Researcher: The target is a protein adenylyltransferase, and the site is a surface of helices, a strand and nearby loops. The binder is a nanobody, numbered sequentially rather than by an antibody scheme.

Target sequence: MNALIRSRKKQIEAFCKEWNIRELQVFGSVTTNNFGPQSDIDIVVDFPKGSRHTLIQLARMEEDLERIFGRRVDLLTRQAVEQSRNYIRKKSILASLEKVYGA

Starting nanobody: EVQLLESGGGEVQPGGSLRLSCAASGFEVSDYLMSWYRQAPGKQREWVSTINTGGNTEYAESVKGRFTISRDNAKNTLYLQMSSLRAEDTAVYYCAKLDRISPFTYGMRRSWGQGTLVTVKP

Predicted structure:
Amino acid sequence: MNALIRSRKKQIEAFCKEWNIRELQVFGSVTTNNFGPQSDIDIVVDFPKGSRHTLIQLARMEEDLERIFGRRVDLLTRQAVEQSRNYIRKKSILASLEKVYGA
Amino acid sequence: EVQLLESGGGEVQPGGSLRLSCAASGFEVSDYLMSWYRQAPGKQREWVSTINTGGNTEYAESVKGRFTISRDNAKNTLYLQMSSLRAEDTAVYYCAKLDRISPFTYGMRRSWGQGTLVTVKP
């Protein structure tokens, strides 16, 4: 797990509790040796069944995560990844997930 | 070219009212999520309110019941009506146009105005 992610664990946990997030995972360059000072952080969140969120609520989650990490975050939902018709990207994302928060 | 020009800021007593305006050019305000943000001295910029393309509104808990976001599509202008102002509302207020970057993500590109200062006297 990248040192940046470890150093923000308490803030990530508070964020997930505030938004009732079941699971938070990272993927992409943050999970590799290619992660650098200008790299975005790619995040997938999963919610309990029956959860509903507006676009602005999801955008606010992304803003909160950007404040936590001090850089750009690309936020996806697990549902959006699983429903993607870009099967190559979907498979790549799902194969590279690292869990940061969740049961 | 996208441009956002905020106006209407000023000095006001506690309990007072102000109306902020954001004149937009280069796009139609009705086609995007349009938001107000604010940044108090020494603090991070925070979300205040959003109006979506369908006209539905959302508010930060700290301003619910006191602030009203609206738009005038004919004037291509976004508004924030502020009432019952408090000292903690003192900030530079920014208009923002939010663009969704991808259908997969909730990452937004934000286009900002220059801001307008609201000061609520103690």
């Amino acid at each position: 797990m990248n040192a940046l992610i470890r150093s923000r664990k308490k803030q990530i946990e508070a964020f997930c509790k505030e938004w009732n997030i079941r699971e938070l995972q990272v993927f992409g360059s943050v999970t590799t040796n290619n992660f650098g000072p200008q790299s975005d952080i790619d995040i997938v969140v999963d919610f309990p069944k029956g959860s509903r969120h507006t676009l602005i609520q999801l955008a606010r989650m992304e803003e909160d995560l950007e404040r936590i990490f001090g850089r750009r975050v690309d936020l996806l939902t697990r549902q959006a990844v699983e429903q993607s018709r870009n099967y190559i990207r979907k498979k790549s994302i799902l194969a590279s997930l690292e869990k940061v928060y969740g049961a | 070219e996208v441009q956002l020009l905020e106006s209407g800021g000023g000095e006001v007593q506690p309990g007072g009212s102000l109306r902020l305006s954001c004149a937009a050019s280069g796009f139609e305000v009705s086609d995007y999520l349009m938001s107000w943000y604010r940044q108090a001295p020494g603090k991070q910029r925070e979300w205040v309110s959003t109006i979506n393309t369908g006209g539905n509104t959302e508010y930060a808990e700290s301003v619910k019941g006191r602030f009203t976001i609206s738009r005038d599509n004919a004037k291509n202008t976004l508004y924030l009506q502020m009432s019952s102002l408090r000292a903690e509302d003192t900030a530079v207020y920014y208009c923002a146009k939010l663009d969704r970057i991808s259908p997969f993500t909730y990452g937004m590109r934000r286009s900002w105005g220059q801001g307008t200062l609201v000061t609520v006297k103690p």

How do they meet?

Modeller: The structures and all outcomes, whether gain, loss or no change, are computational predictions, not measurements. The binder's L33, W47, T50 and E58 gather around target T54, L55, I56 and R60. In CDR3, Y106 pairs its backbone with target L75, and R110 reaches the acidic target residues E62 and E63. This design is the first reference, and mutations are carried forward only when a step improves on the current reference.

Researcher: What does I101->W + R110->S do in CDR3?

Modeller: It is expected to reduce affinity greatly. R110 forms salt bridges with target E62 and E63 and hydrogen-bonds to the backbone of target A59, while I101 only grazes target R72. Serine lacks arginine's charge and reach, a plausible cause, but the variant cannot be placed reliably and the tryptophan may contribute.

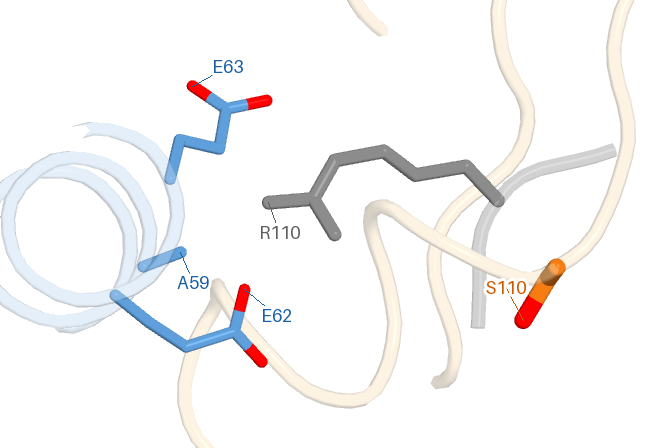
R110->S, overlaid on the earlier design's pose, with the old side chain gray, the new one orange and target A59, E62 and E63 blue. Each close-up shows one of several predicted models, with close polar atoms joined by dashes; the description keeps to bonds found in a majority of the models.

Researcher: And S35->G in CDR1?

Modeller: Predicted affinity is lower. S35 has only marginal contact with target I56, and the variant's binding position is uncertain. Glycine might loosen the local fold, but the contacts offer no explanation.

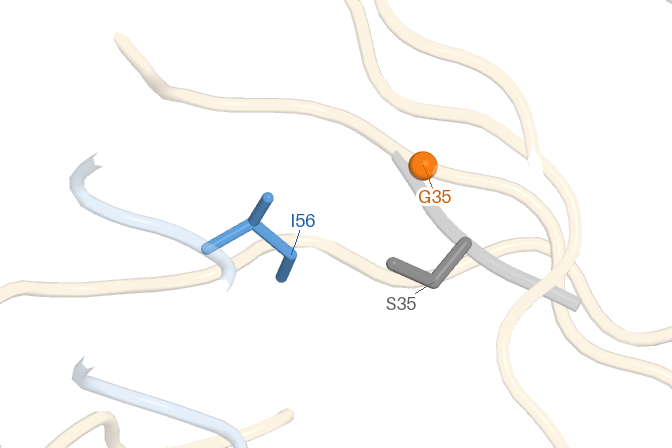
S35->G beside target I56.

Researcher: What about F104->L + Y106->F in CDR3?

Modeller: The pair is computed to be unfavorable. In the reference, F104 rests against target S84, and Y106 against target L55, L58 and T77. One loses its ring and the other its hydroxyl, and with no dependable model of the complex, neither can be singled out.

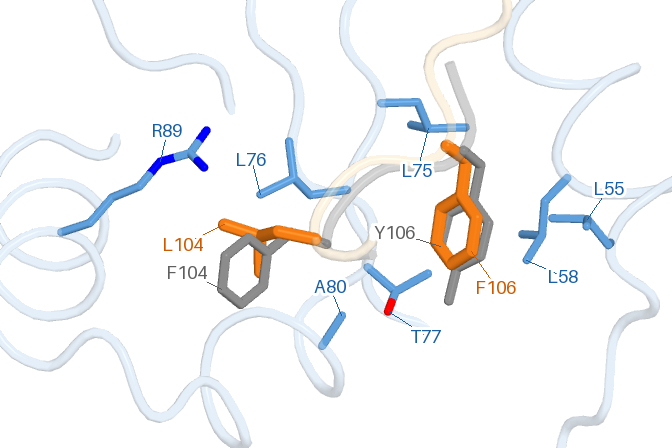
F104->L + Y106->F among target L55, L58, L75, L76, T77 and R89.

Researcher: How does R110->K fare?

Modeller: It is predicted to be tolerated, with about the same affinity, so the reference keeps arginine. Lysine retains the salt bridge to target E63 but gives up target E62 and A59. A positive charge reaching E63 may therefore be enough.

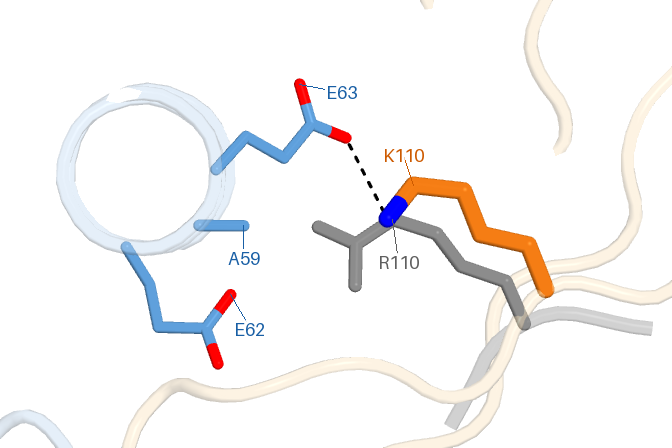
R110->K with target A59, E62 and E63.

Researcher: What about G107->R in CDR3?

Modeller: It is expected to enhance affinity, and it joins the reference. Glycine only brushes target E62 and L75, whereas arginine forms salt bridges with target D40 and D74. It also lies against the like-charged target R72, but the attraction to the acids seems to outweigh that repulsion.

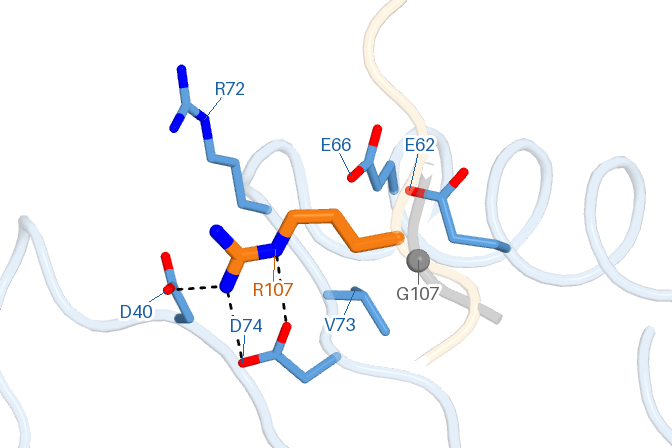
G107->R with target D40, E62, R72 and D74.

Researcher: And L98->W + R110->H, both in CDR3?

Modeller: This variant is expected to be a much weaker binder, and no reliable arrangement emerges for it. Histidine is shorter than arginine and mostly uncharged, so it probably cannot sustain the salt bridges to target E62 and E63. Tryptophan may also crowd the spot where L98 skims target A59.

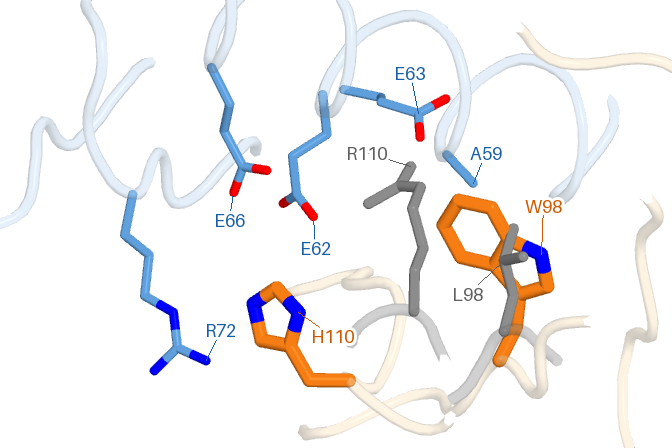
L98->W + R110->H near target A59, E62, E63, E66 and R72.

Researcher: What happens with T50->P + Y106->F, in CDR2 and CDR3?

Modeller: Predicted affinity is lower. Proline still meets target I56, and phenylalanine keeps the backbone bond to target L75 while exchanging target L55 for T77. Binder L33 also shifts from target L55 to I56. Proline may strain the binder's backbone, though this step cannot separate the mutations.

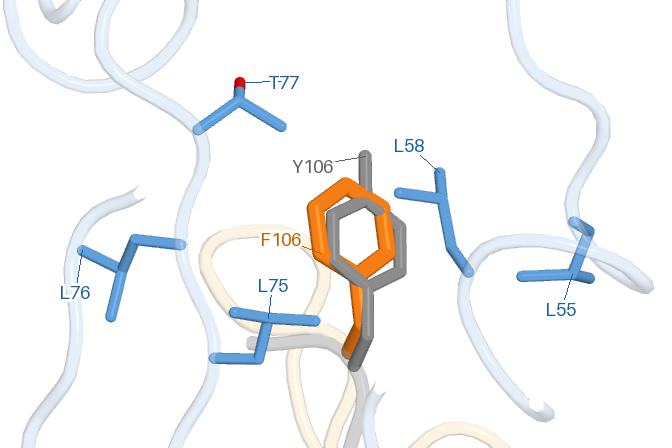
Y106->F with target L55, L58, L75, L76 and T77.

Researcher: How about R107->K?

Modeller: It is predicted to be damaging. Lysine keeps the salt bridge to target D74 and adds others to target E62 and E66, but loses target D40 and the close fit against target R72. Charge alone appears insufficient, and arginine's reach and flat, branched tip may suit this spot better.

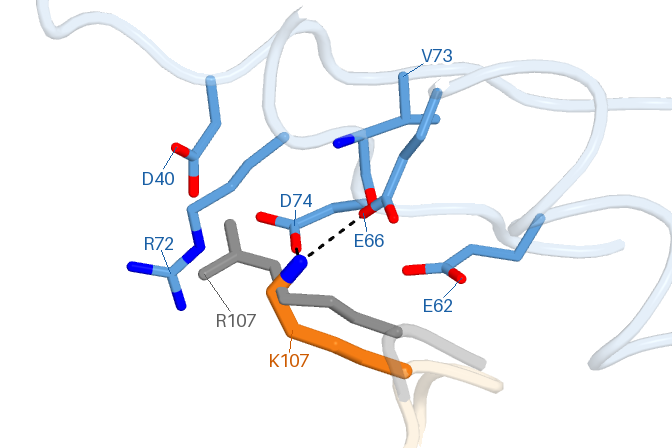
R107->K among target D40, E62, E66, R72, V73 and D74.

Researcher: And N52->I + E58->Q in CDR2?

Modeller: That is computed to be strongly unfavorable. Binder E58 hydrogen-bonds to target T54 and lies against both it and target I56, which N52 only just reaches. Removing the charge or adding a branched nonpolar group could disturb this patch, but the variant's placement is too uncertain to tell.

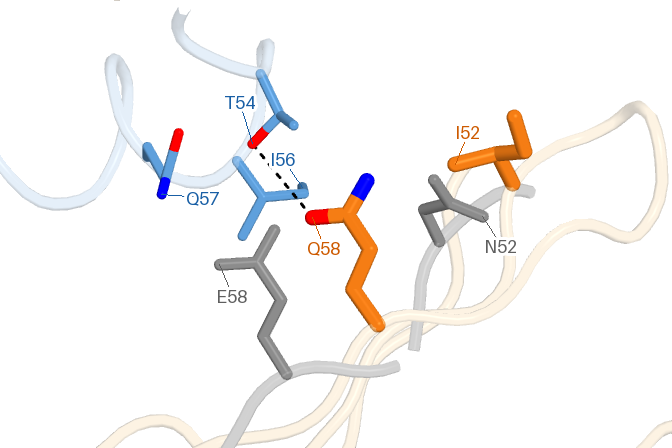
N52->I + E58->Q beside target T54, I56 and Q57.

Researcher: What does R100->I do in CDR3?

Modeller: It is expected to reduce affinity sharply. Isoleucine makes fuller contact with target L55 than arginine does, while binder Y106 loses its packing against target L75. These changes hardly explain so large a drop. Arginine may help maintain the loop's shape.

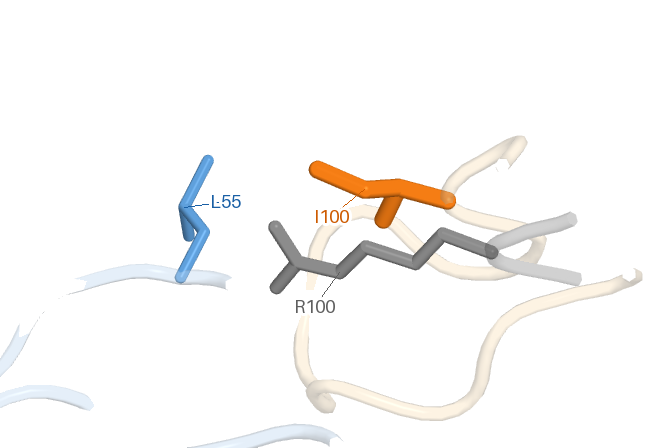
R100->I next to target L55.

Researcher: And M108->F in the same loop?

Modeller: This is expected to be a stronger binder and becomes the reference. Phenylalanine keeps methionine's contacts with target L55 and A59 and extends to target E62, where it adds a backbone hydrogen bond. Binder T105 also gains a hydrogen bond to target D74. The rigid ring probably fills the space better and steadies the loop.

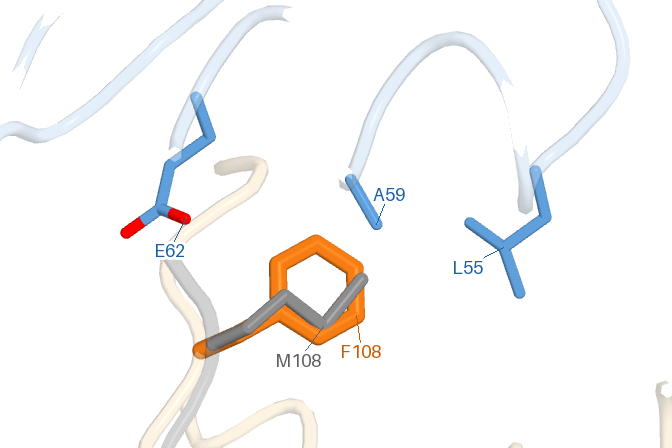
M108->F with target L55, A59 and E62.

Researcher: What about L33->V + R107->N, in CDR1 and CDR3?

Modeller: Predicted affinity is far lower. The shorter valine loses hold of target L55. Asparagine hydrogen-bonds to target R72 and D74 but cannot replace arginine's salt bridges, and binder T105 loses its hydrogen bond too. Both the nonpolar and the charged losses may matter.

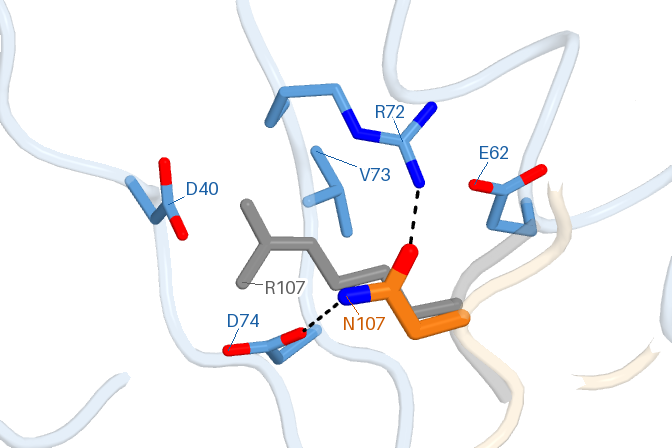
R107->N with target D40, E62, R72, V73 and D74.

Researcher: How does N52->D + I101->L fare, in CDR2 and CDR3?

Modeller: It is predicted to be advantageous, and both mutations enter the reference. Binder residue 52 sits against target I56 before and after, and residue 101 stays at the fringe of target R72. Binder L33 gains contact with target I56, which may help, but neither mutation can take the credit alone.

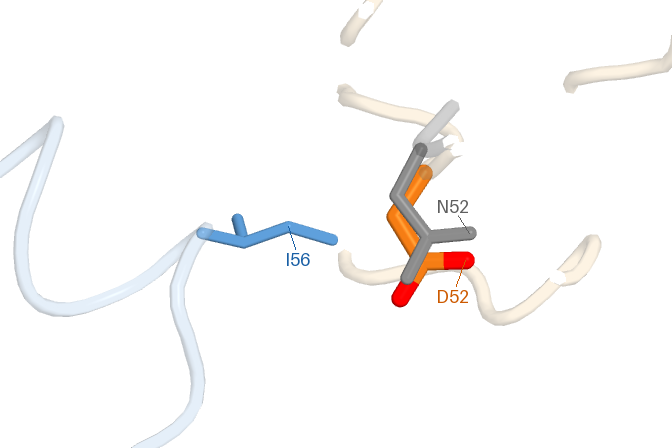
N52->D beside target I56.

Researcher: And N56->G in the binder's CDR2?

Modeller: Predicted affinity is essentially unchanged, so the reference stands. Asparagine and glycine both make only glancing contact with target I56, suggesting this side chain contributes little.

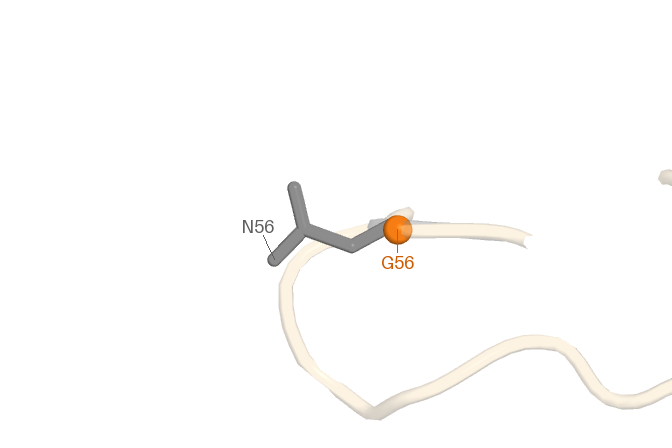
N56->G, with no target residue near enough to be drawn.

Researcher: What happens with Y106->F + R107->N?

Modeller: The variant is expected to be a weaker binder. Phenylalanine preserves tyrosine's contacts and adds target T77. Asparagine trades the salt bridges to target D40 and D74 for a hydrogen bond to D74, and binder T105 and F108 lose contacts too. Losing arginine is the likelier cause, though it is not isolated here.

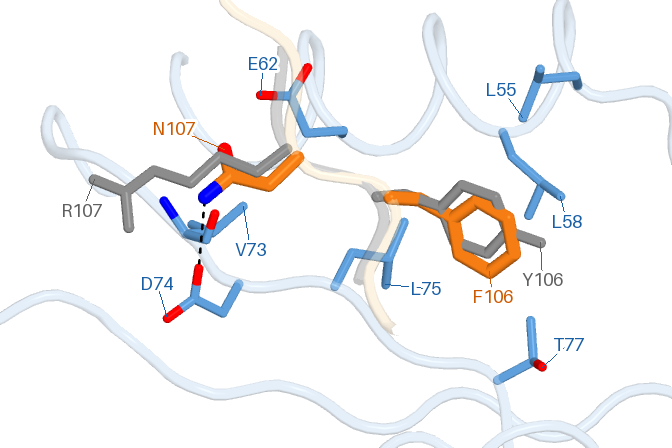
Y106->F + R107->N with target L55, L58, E62, D74, L75 and T77.

Researcher: How about T50->G?

Modeller: It is computed to be neutral and is not carried forward. Glycine gives up most of threonine's contact with target I56, but the binder's framework residue W47 now meets I56, perhaps compensating.

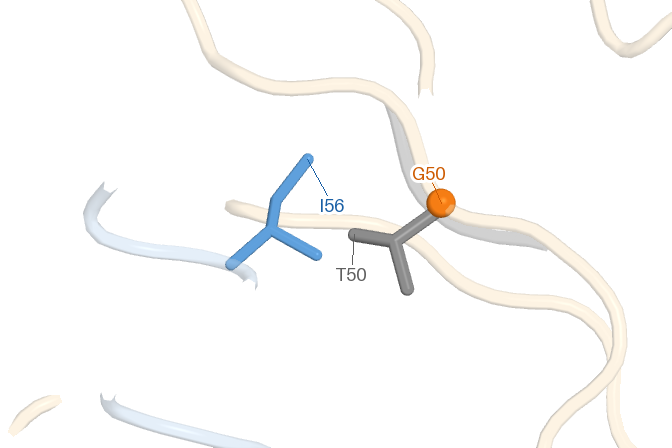
T50->G next to target I56.

Researcher: And D52->P + R107->L?

Modeller: That pair is predicted to be severely damaging. Proline stays against target I56, but leucine cannot form salt bridges and scarcely reaches target E62, V73 and D74. Binder F104 also loses target L76 and R89, and binder L33 loses target I56. A nonpolar group among acids is probably a poor match, and proline may add strain.

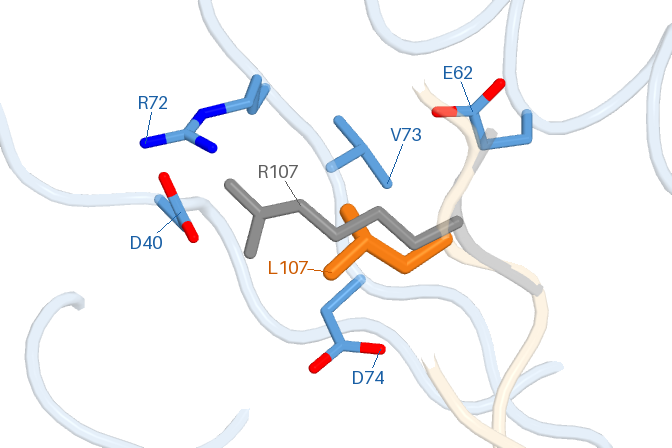
R107->L among target D40, E62, R72, V73 and D74.

Researcher: What does Y106->A do?

Modeller: It is expected to reduce affinity. Alanine retains the backbone bond to target L75 and still touches target L58 and L75, but loses target L55, while binder T105 loses its hydrogen bond to target D74. The ring seems to add something that backbone pairing alone cannot supply.

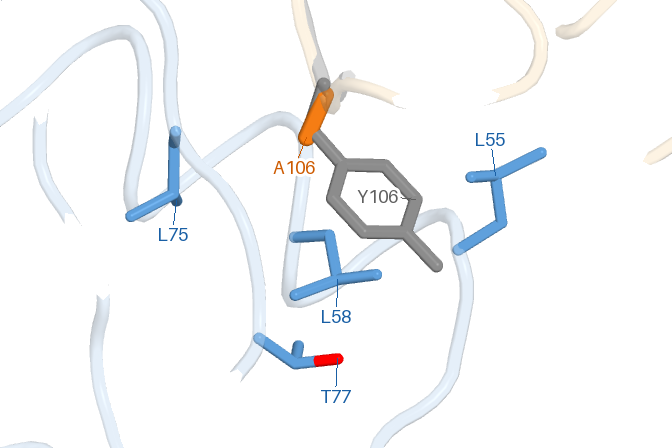
Y106->A with target L55, L58, L75 and T77.

Researcher: Which design ranks highest overall?

Modeller: The one carrying N52->D + I101->L + G107->R + M108->F. Its predicted affinity is far higher than the starting design's, and its interface is modelled with confidence.

Final nanobody: EVQLLESGGGEVQPGGSLRLSCAASGFEVSDYLMSWYRQAPGKQREWVSTIDTGGNTEYAESVKGRFTISRDNAKNTLYLQMSSLRAEDTAVYYCAKLDRLSPFTYRFRRSWGQGTLVTVKP

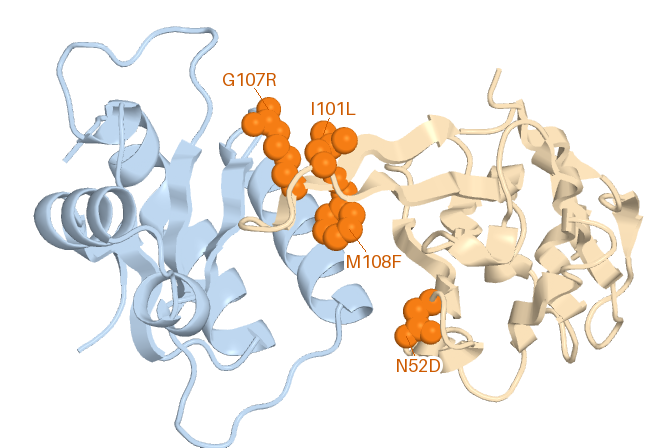
The whole final complex, with the target pale blue, the binder pale orange and the side chains that differ from the start as orange spheres.

Researcher: So what does this target want from a binder?

Modeller: The predictions favor a CDR3 with aromatic rings alongside positive charges. Binder Y106 and F108 cover target L55, L58 and A59, with the backbone of Y106 paired to target L75. Position 107 favors arginine, bridging target D40 and D74, over lysine or glycine. Position 110 takes arginine or lysine facing target E63. Nearby, binder T105 hydrogen-bonds to target D74, and F104 lies against target L76, R89 and I93.

Outside CDR3, binder L33, D52 and E58 surround target T54, L55 and I56, offering a nonpolar side chain and acidic ones, although their individual worth is unresolved. Binder positions 50 and 56 each tolerate glycine.

The predictions argue against glycine at 35, isoleucine at 100 and alanine at 106, and the first two show that a residue with little target contact can still matter. They also disfavor every combination that removes the positive charge at 107 or 110, so the safest course is to keep long basic side chains facing the target's acids.